Biochemist: Which surface does this 70-residue minibinder cover on its target, a multidrug ABC transporter ATP-binding protein from Alphaproteobacteria?

The target is: MNSLHVVDLTKFYEDMPALETVSFEAISGEFIGLLGANGAGKSTLIKCLSGVLAPSSGNVFFNENSIVSNRTRCQYSIGYLPESPSGYEELTVTEFIKFSAASHGLSGTEYKQAVLLALEDLQLKPLSKSRLADLSKGLRQRVWLAQALVHNPDILFLDEPTDGLDPIQKVALRRYILEISRDKIVIMSTHILEEAEAMCGRLLVMNEGRIVKDGPTNDFLDGFGKLESSIIDYAS

The starting binder is: SIEEFKKQVQEVYYNIMNNGGGSAEDFIEVLEEYVDRIKENNDDLDEDDIESLEEIEEIIEELKEYIKKQ

Structure prediction before any mutation:
């Protein structure tokens, strides 16, 4: 069983706070929906949790390891799917998956098997030699999910994973994410309430860089099993 | 861009050399495949692109030296 412990996590851009003393805990098997309006701090939080962005203060522990002082070791257990990835458009699909596997501590036979499985599980073999720049948004999202999963992480951070996909692609991706997430810690940002209702057992609601609500999803549902749109409407 | 990829390559390189994560051999393979493809498909690389590729090639050679000393 794995645990995530976030302690007073704070982030400033120059003098502007993006996160203000964010604290919470999570354990294996939790699928957490991160809700909030644009600008509430969701992407900044996910970047800090994944080790991509250094916090200004506070800490994040994966089990006994701090992401602040042991970033690379923690990242070997972390899969990160960014909202708007950049910097890899010149790579082919296979090059990108191999790069991720090598970057996340895989070697030898384990590396080779992981790359093959990632390409098979996400039906990417026909696209092996295609450049990321040439893929449709739906196919590129599938490739980025494969990159996040190739090293079989214990924690998944998913930033708006279905955004911009058509309804059929959204349903398919949601089902796949749920299937692979059963034994993991998952934090998924979304602005789509139906997604949170369908996928998340716990919700974290952010406003102006702070967590303002944290609890089981069922505590926030109305008598029809729906989240009120007001759950993310805060005036500060 | 080739420069943005080079920056990511530098991060992974330092991680391999300092923290022992991953395999230098597998990383060399990725880098050589990339460099070969870019050179085969791009006859008109600008000076910044050429410089970035040369820096990646230097990293490849340093990784090869690292393997010889293991």
């Amino acid at each position: 069983m794995n645990s995530l412990h976030v302690v007073d996590l704070t982030k400033f851009y120059e003098d502007m706070p993006a996160l203000e003393t964010v604290s919470f805990e999570a354990i294996s098997g939790e699928f957490i929906g991160l809700l909030g309006a644009n600008g509430a701090g969701k992407s900044t939080l996910i970047k800090c949790l994944s080790g991509v962005l250094a916090p200004s203060s506070g800490n994040v522990f994966f089990n006994e390891n701090s992401i602040v002082s042991n970033r690379t070791r923690c990242q070997y257990s972390i899969g990160y799917l960014p909202e708007s990835p950049s910097g890899y458009e010149e790579l082919t699909v296979t090059e990108f998956i191999k790069f991720s596997a090598a970057s996340h501590g895989l070697s030898g036979t384990e590396y080779k098997q992981a790359v093959l499985l990632a390409l098979e599980d996400l039906q990417l073999k026909p696209l092996s030699k295609s450049r990321l720049a040439d893929l449709s948004k739906g196919l590129r999202q599938r490739v980025w999910l494969a990159q996040a999963l190739v090293h079989n992480p214990d924690i998944l951070f998913l930033d708006e994973p279905t955004d911009g996909l058509d309804p059929i692609q959204k349903v398919a991706l949601r089902r796949y994410i749920l299937e692979i997430s059963r034994d993991k810690i998952v934090i998924m940002s979304t602005h789509i309430l139906e997604e949170a209702e369908a996928m998340c057992g716990r919700l974290l609601v952010m406003n102006e860089g702070r967590i303002v609500k944290d609890g089981p999803t069922n505590d926030f549902l109305d008598g029809f099993g729906k989240l009120e749109s007001s759950i993310i409407d805060y005036a500060s | 861009s080739i420069e943005e990829f080079k920056k990511q390559v530098q991060e992974v390189y330092y991680n391999i050399m300092n923290n022992g994560g991953g395999s230098a051999e597998d990383f060399i393979e990725v880098l050589e495949e990339y460099v070969d493809r870019i050179k085969e498909n791009n006859d008109d690389l600008d000076e910044d692109d050429i410089e970035s590729l040369e820096e990646i090639e230097e990293i490849i050679e340093e990784l090869k030296e690292y393997i010889k000393k293991q």

Structural biologist: Two binder helices lie across a patch of target helices and loops, where aromatic and aliphatic side chains sit among polar and charged ones. All structures and binding effects here are computed predictions, not laboratory measurements.

Biochemist: With the starting binder as the parent, what does Arg37→Gln do?

Structural biologist: Arg37, on binder helix 2, forms a salt bridge with target Glu95, hydrogen-bonds to the Glu90 backbone and rests against Thr92. The mutation is predicted to weaken binding greatly. No reliable pose emerges, perhaps because glutamine lacks arginine's charge and reach.

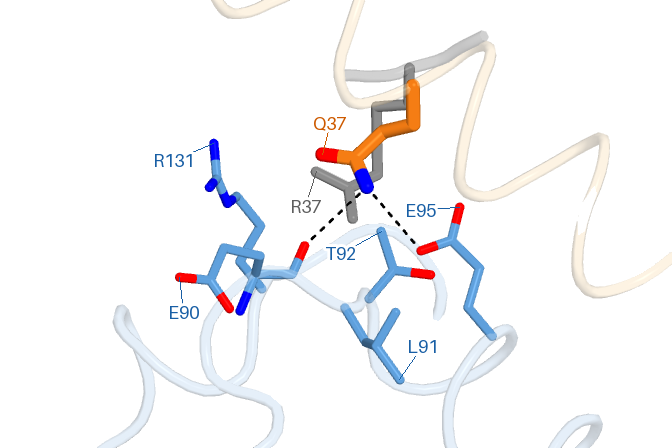
Arg37→Gln near target Glu90, Thr92 and Glu95, with the old side chain gray, the new one orange and target residues blue. Only one of the repeated predictions is pictured each time, with dashes for its possible hydrogen bonds; only those that persist from model to model count as bonds in the text.

Biochemist: What about Val12→Ile/Glu33→Leu?

Structural biologist: Val12, on helix 1, touches target Ser103, while Glu33, on helix 2, pairs with target Lys98. This mutant is predicted to bind far worse and cannot be placed with confidence. Losing the salt bridge or crowding position 12 could each be responsible.

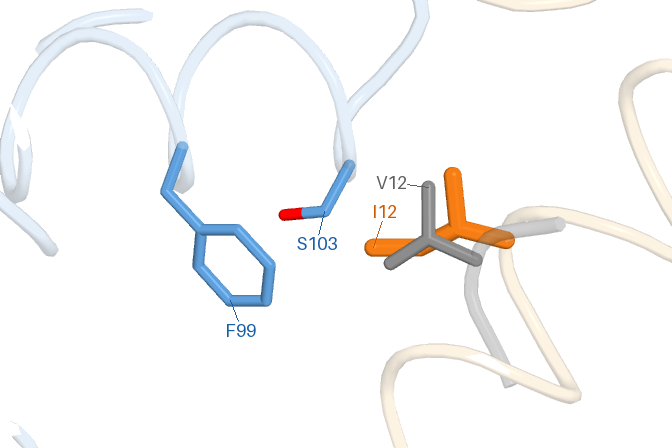
Val12→Ile beside target Phe99 and Ser103.

Biochemist: And Phe5→Trp, on helix 1?

Structural biologist: Phe5 nestles against target Tyr88, Leu91 and Phe99. Tryptophan is expected to hurt. It keeps those partners, but the binder shifts, probably to fit the larger ring. Binder Gln8 loses its hydrogen bond to target Tyr88, and binder Glu4 leaves target Gly87.

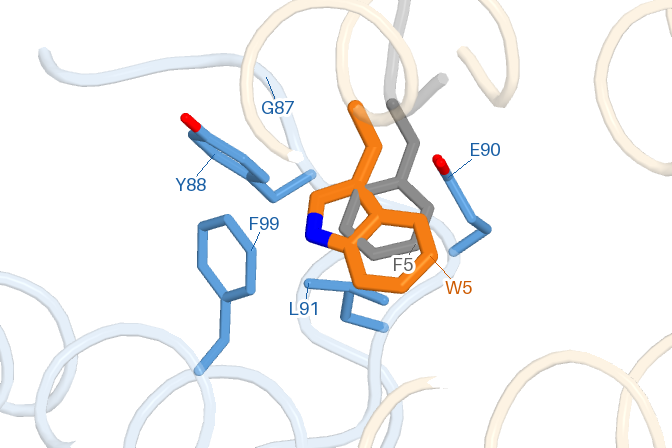
Phe5→Trp among target Tyr88, Leu91 and Phe99.

Biochemist: How does Arg37→Met fare?

Structural biologist: Replacing the arginine that meets target Glu90, Thr92 and Glu95 is predicted to destabilize the complex severely, leaving no dependable pose. Methionine is long, but presumably cannot make up for the salt bridge and hydrogen bond.

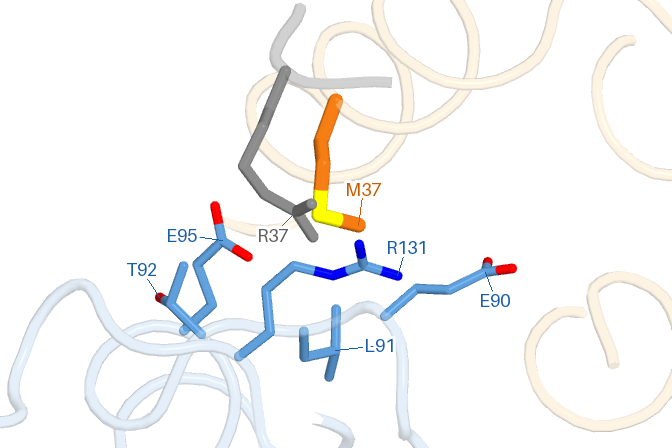
Arg37→Met near target Glu90, Thr92 and Glu95.

Biochemist: What happens with Glu29→Phe?

Structural biologist: Glu29, on helix 2, has no consistent partner on the target. The mutation is predicted to diminish binding. Phenylalanine finds no lasting contact either, and the binder adopts a different pose. The contacts don't explain this result.

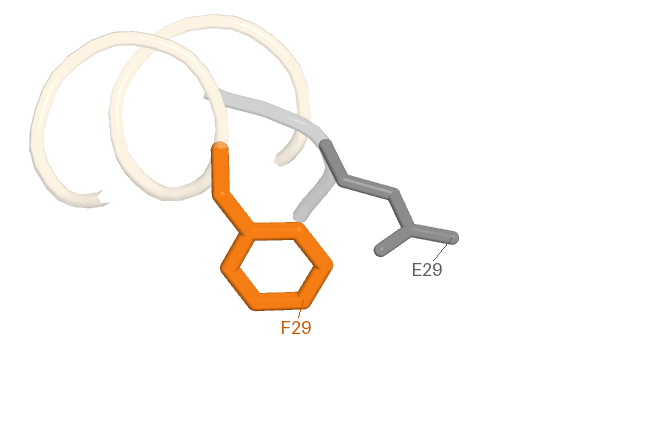
Glu29→Phe, with the old binder overlaid on the new pose and no target residue near enough to draw.

Biochemist: And Phe5→Val/Asn15→Asp?

Structural biologist: Phe5 contacts target Tyr88, Leu91 and Phe99, and Asn15, also on helix 1, hydrogen-bonds to target Thr72. The mutant is predicted to bind about as well as the parent, which stays. Val5 reaches only Leu91, and binder Tyr34 leaves target Glu90. Asp15 still touches Thr72 but hydrogen-bonds to target Tyr76, so gains and losses may cancel.

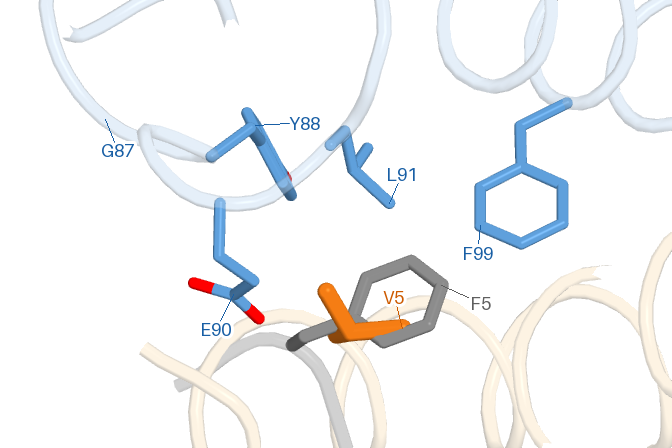
Phe5→Val with target Tyr88, Leu91 and Phe99.

Biochemist: What does Gly21→Ala/Arg37→Lys do?

Structural biologist: Gly21, in a binder loop, grazes target Tyr76, and Arg37 engages target Glu90, Thr92 and Glu95. The pair is predicted to weaken binding sharply, with no trustworthy pose. Lysine keeps the charge but may not reproduce arginine's hydrogen-bonding geometry; alternatively, the loop may need glycine's flexibility.

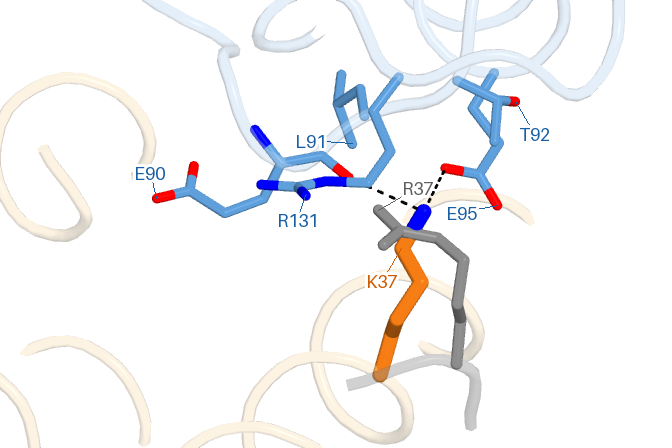
Arg37→Lys near target Glu90, Thr92 and Glu95.

Biochemist: And Arg37→Ile alone?

Structural biologist: The same links to target Glu90, Thr92 and Glu95 are at stake, and isoleucine is expected to hurt badly. The binder's placement becomes uncertain, probably because a short, nonpolar branch offers nothing to those polar partners.

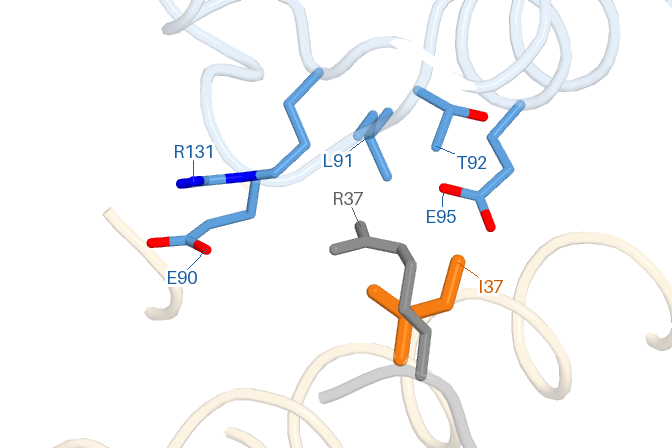
Arg37→Ile near target Glu90, Thr92 and Glu95.

Biochemist: What about Tyr34→Phe?

Structural biologist: Tyr34, on helix 2, lies against target Glu90 and Leu91. Removing its hydroxyl is predicted to strengthen binding greatly, and this mutant becomes the parent. Phe34 keeps both contacts and adds target Glu95, which binder Val30 now touches instead of target Phe99. Binder Glu4 leaves target Gly87, and binder Asn15 loses its hydrogen bond to target Thr72. The hydroxyl may have been costly to bury, or may have kept the ring from settling.

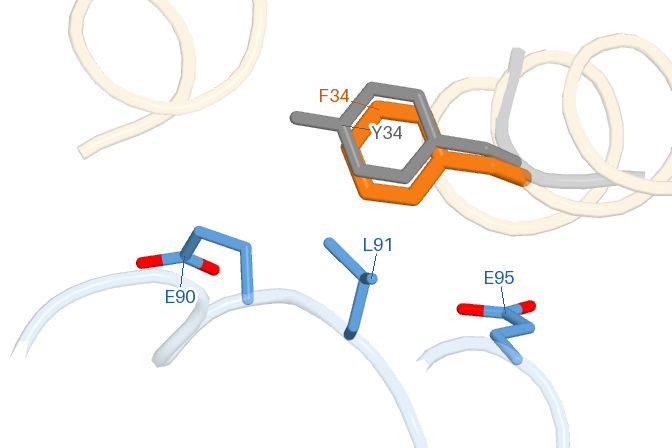
Tyr34→Phe beside target Glu90, Leu91 and Glu95.

Biochemist: On that parent, what does Phe27→Pro do?

Structural biologist: Phe27, on helix 2, covers target Phe99 and Ala102. Proline is predicted to destabilize the complex markedly. It retains only Ala102, and helix 1 trades several contacts, gaining hydrogen bonds to target Arg71 and Thr72. The lost ring and proline's tendency to disturb helices are both plausible causes.

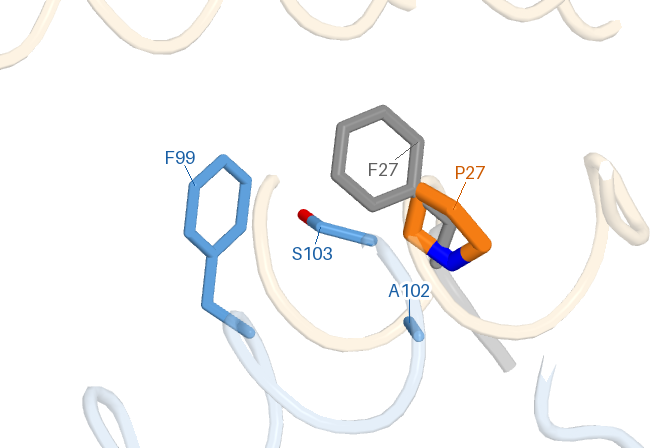
Phe27→Pro with target Phe99, Ala102 and Ser103.

Biochemist: How about Asp26→Ala/Arg37→Met?

Structural biologist: Asp26, on helix 2, hydrogen-bonds to the target's Gly108 backbone and touches Tyr111, while Arg37 holds target Glu90, Thr92 and Glu95. This mutant is predicted to bind much worse. Ala26 keeps only Tyr111, Met37 merely brushes Glu90 and Glu95, and binder Phe34 loses Glu95. Given the earlier methionine mutant, position 37 could account for much of this.

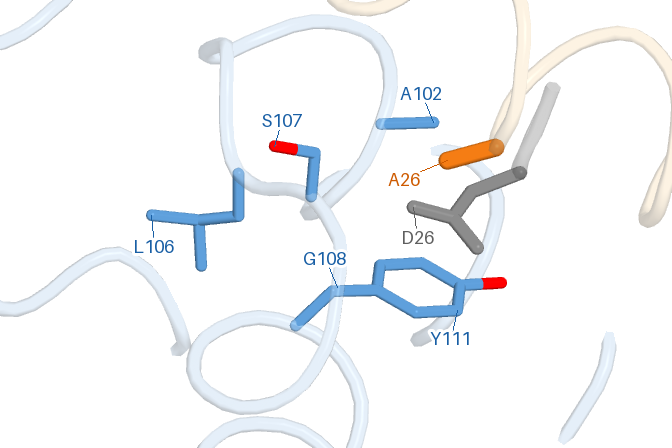
Asp26→Ala near target Gly108 and Tyr111.

Biochemist: And Val30→His?

Structural biologist: Val30, on helix 2, sits against target Glu95 and Lys98. Histidine is predicted to diminish binding substantially. It keeps Glu95 but swaps Lys98 for target Phe99. A larger, polar ring may fit poorly where valine meets these side chains.

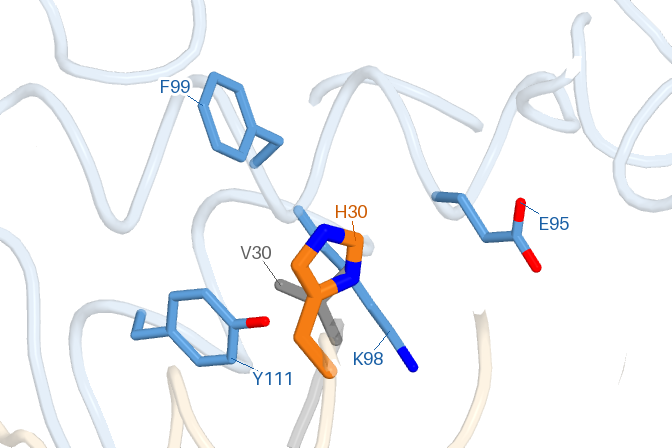
Val30→His among target Glu95, Lys98 and Phe99.

Biochemist: What comes of Ser23→Asn/Arg37→Tyr?

Structural biologist: Ser23, in the binder loop, skims target Ala102, Leu106 and Ser107, and Arg37 has its usual three partners. Together the mutations are expected to hurt severely, and no convincing pose remains. Losing arginine is the likelier cause, although the two effects aren't separated.

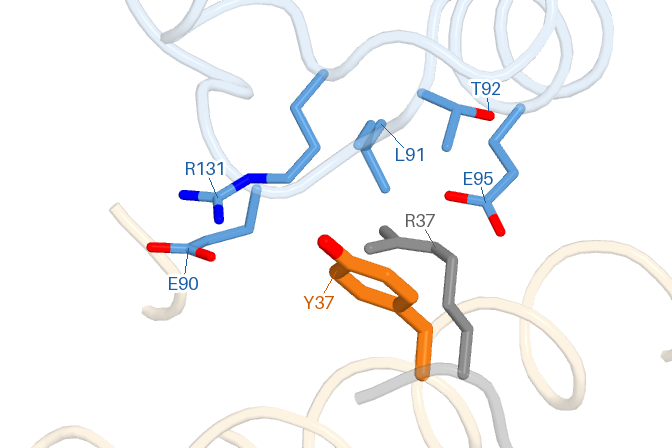
Arg37→Tyr near target Glu90, Thr92 and Glu95.

Biochemist: What about Val12→Ala?

Structural biologist: In this parent, Val12 contacts target Phe99 and Ser103. Binding is predicted to stay about the same, so valine is retained. Alanine hardly reaches either residue, but binder Val9 now meets Phe99, which may compensate.

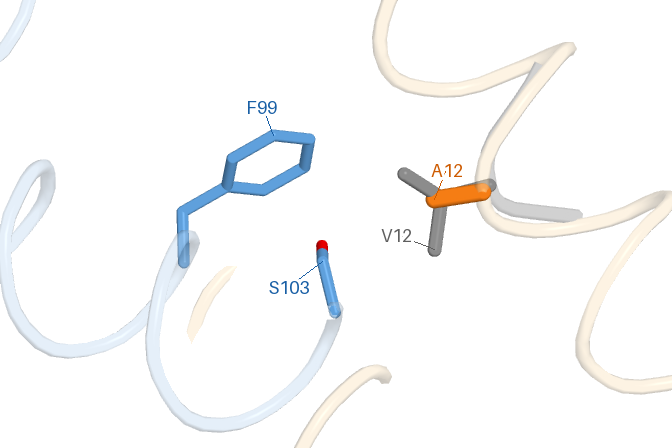
Val12→Ala beside target Phe99 and Ser103.

Biochemist: And Asp26→Glu/Arg37→Trp?

Structural biologist: Asp26 meets target Gly108 and Tyr111, and Arg37 meets target Glu90, Thr92 and Glu95. The combination is predicted to weaken binding greatly. Glu26 preserves aspartate's contacts and adds target Ser107, whereas Trp37 keeps only Thr92. That suggests the missing arginine bonds are the main cost.

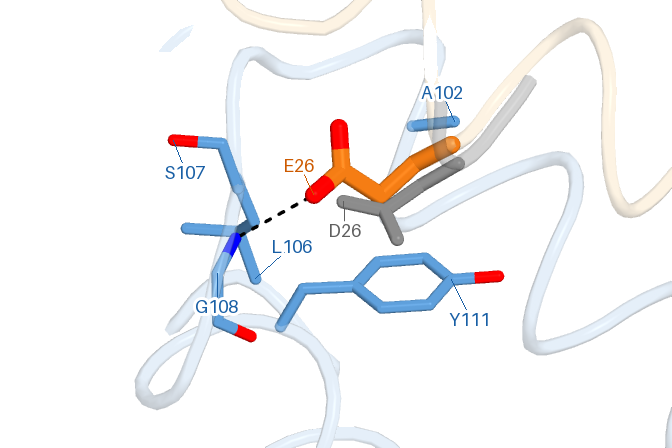
Asp26→Glu near target Ser107, Gly108 and Tyr111.

Biochemist: How does Val12→Ser/Asn19→Met fare?

Structural biologist: Val12 rests on target Phe99 and Ser103, while Asn19, further along helix 1, just reaches target Thr72. The pair is predicted to boost binding, and this mutant becomes the parent. Ser12 still touches Phe99 and hydrogen-bonds to Ser103, while Met19 spreads over target Thr72, Arg73 and Tyr76. Binder Asn15 regains its hydrogen bond to Thr72, and binder Val9 and Ile16 pick up Phe99 and Ser103, respectively. Both the serine pairing and methionine's broader packing may contribute, but neither mutation appears alone.

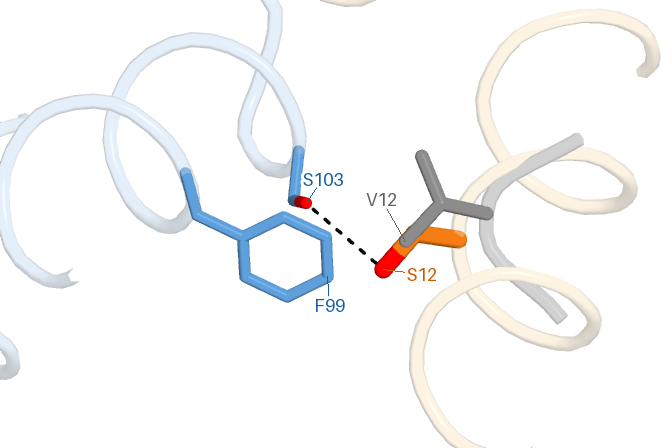
Val12→Ser beside target Phe99 and Ser103.

Biochemist: What does Gln8→His do?

Structural biologist: Gln8, on helix 1, hydrogen-bonds to target Tyr88 and lies against it and Phe99. Histidine is expected to make little difference, and the parent stays. It makes the same contacts, so either polar side chain seems able to serve.

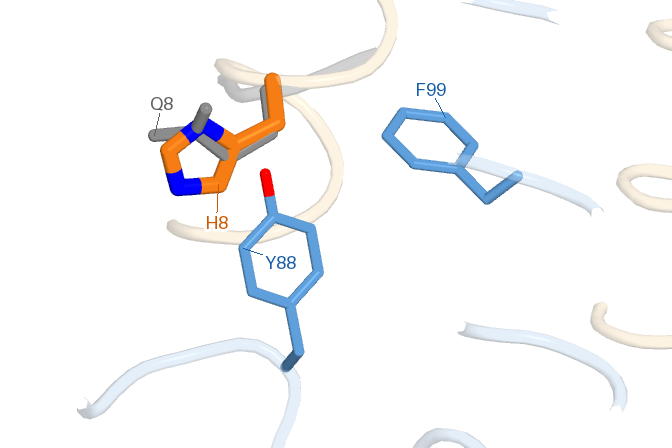
Gln8→His beside target Tyr88 and Phe99.

Biochemist: Which design comes out best overall?

Structural biologist: The one carrying Val12→Ser/Asn19→Met/Tyr34→Phe. It is predicted to bind far better than the starting binder, with a confidently modelled interface.

Its sequence is: SIEEFKKQVQESYYNIMNMGGGSAEDFIEVLEEFVDRIKENNDDLDEDDIESLEEIEEIIEELKEYIKKQ

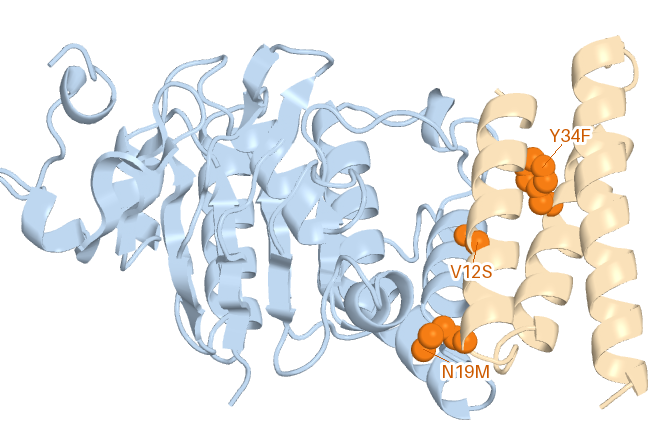
The final complex, with the target pale blue, the binder pale orange and side chains that differ from the start as orange spheres.

Biochemist: So what does this target want from a binder?

Structural biologist: On helix 2, the predictions favor arginine at 37, bridging target Glu95 and the Glu90 backbone, and phenylalanine over tyrosine at 34. They also favor keeping Phe27 against target Phe99 and a compact valine at 30. Acidic residues at 26 and 33 face target Gly108 and Lys98, though neither position is mutated alone.

On helix 1, they favor serine at 12 together with methionine at 19, reaching target Ser103 and the Thr72 patch. Position 8 accepts glutamine or histidine as a partner for target Tyr88.

They disfavor tryptophan at 5, proline at 27, phenylalanine at 29 and histidine at 30. Most consistently, every mutant lacking Arg37 is predicted to bind far worse.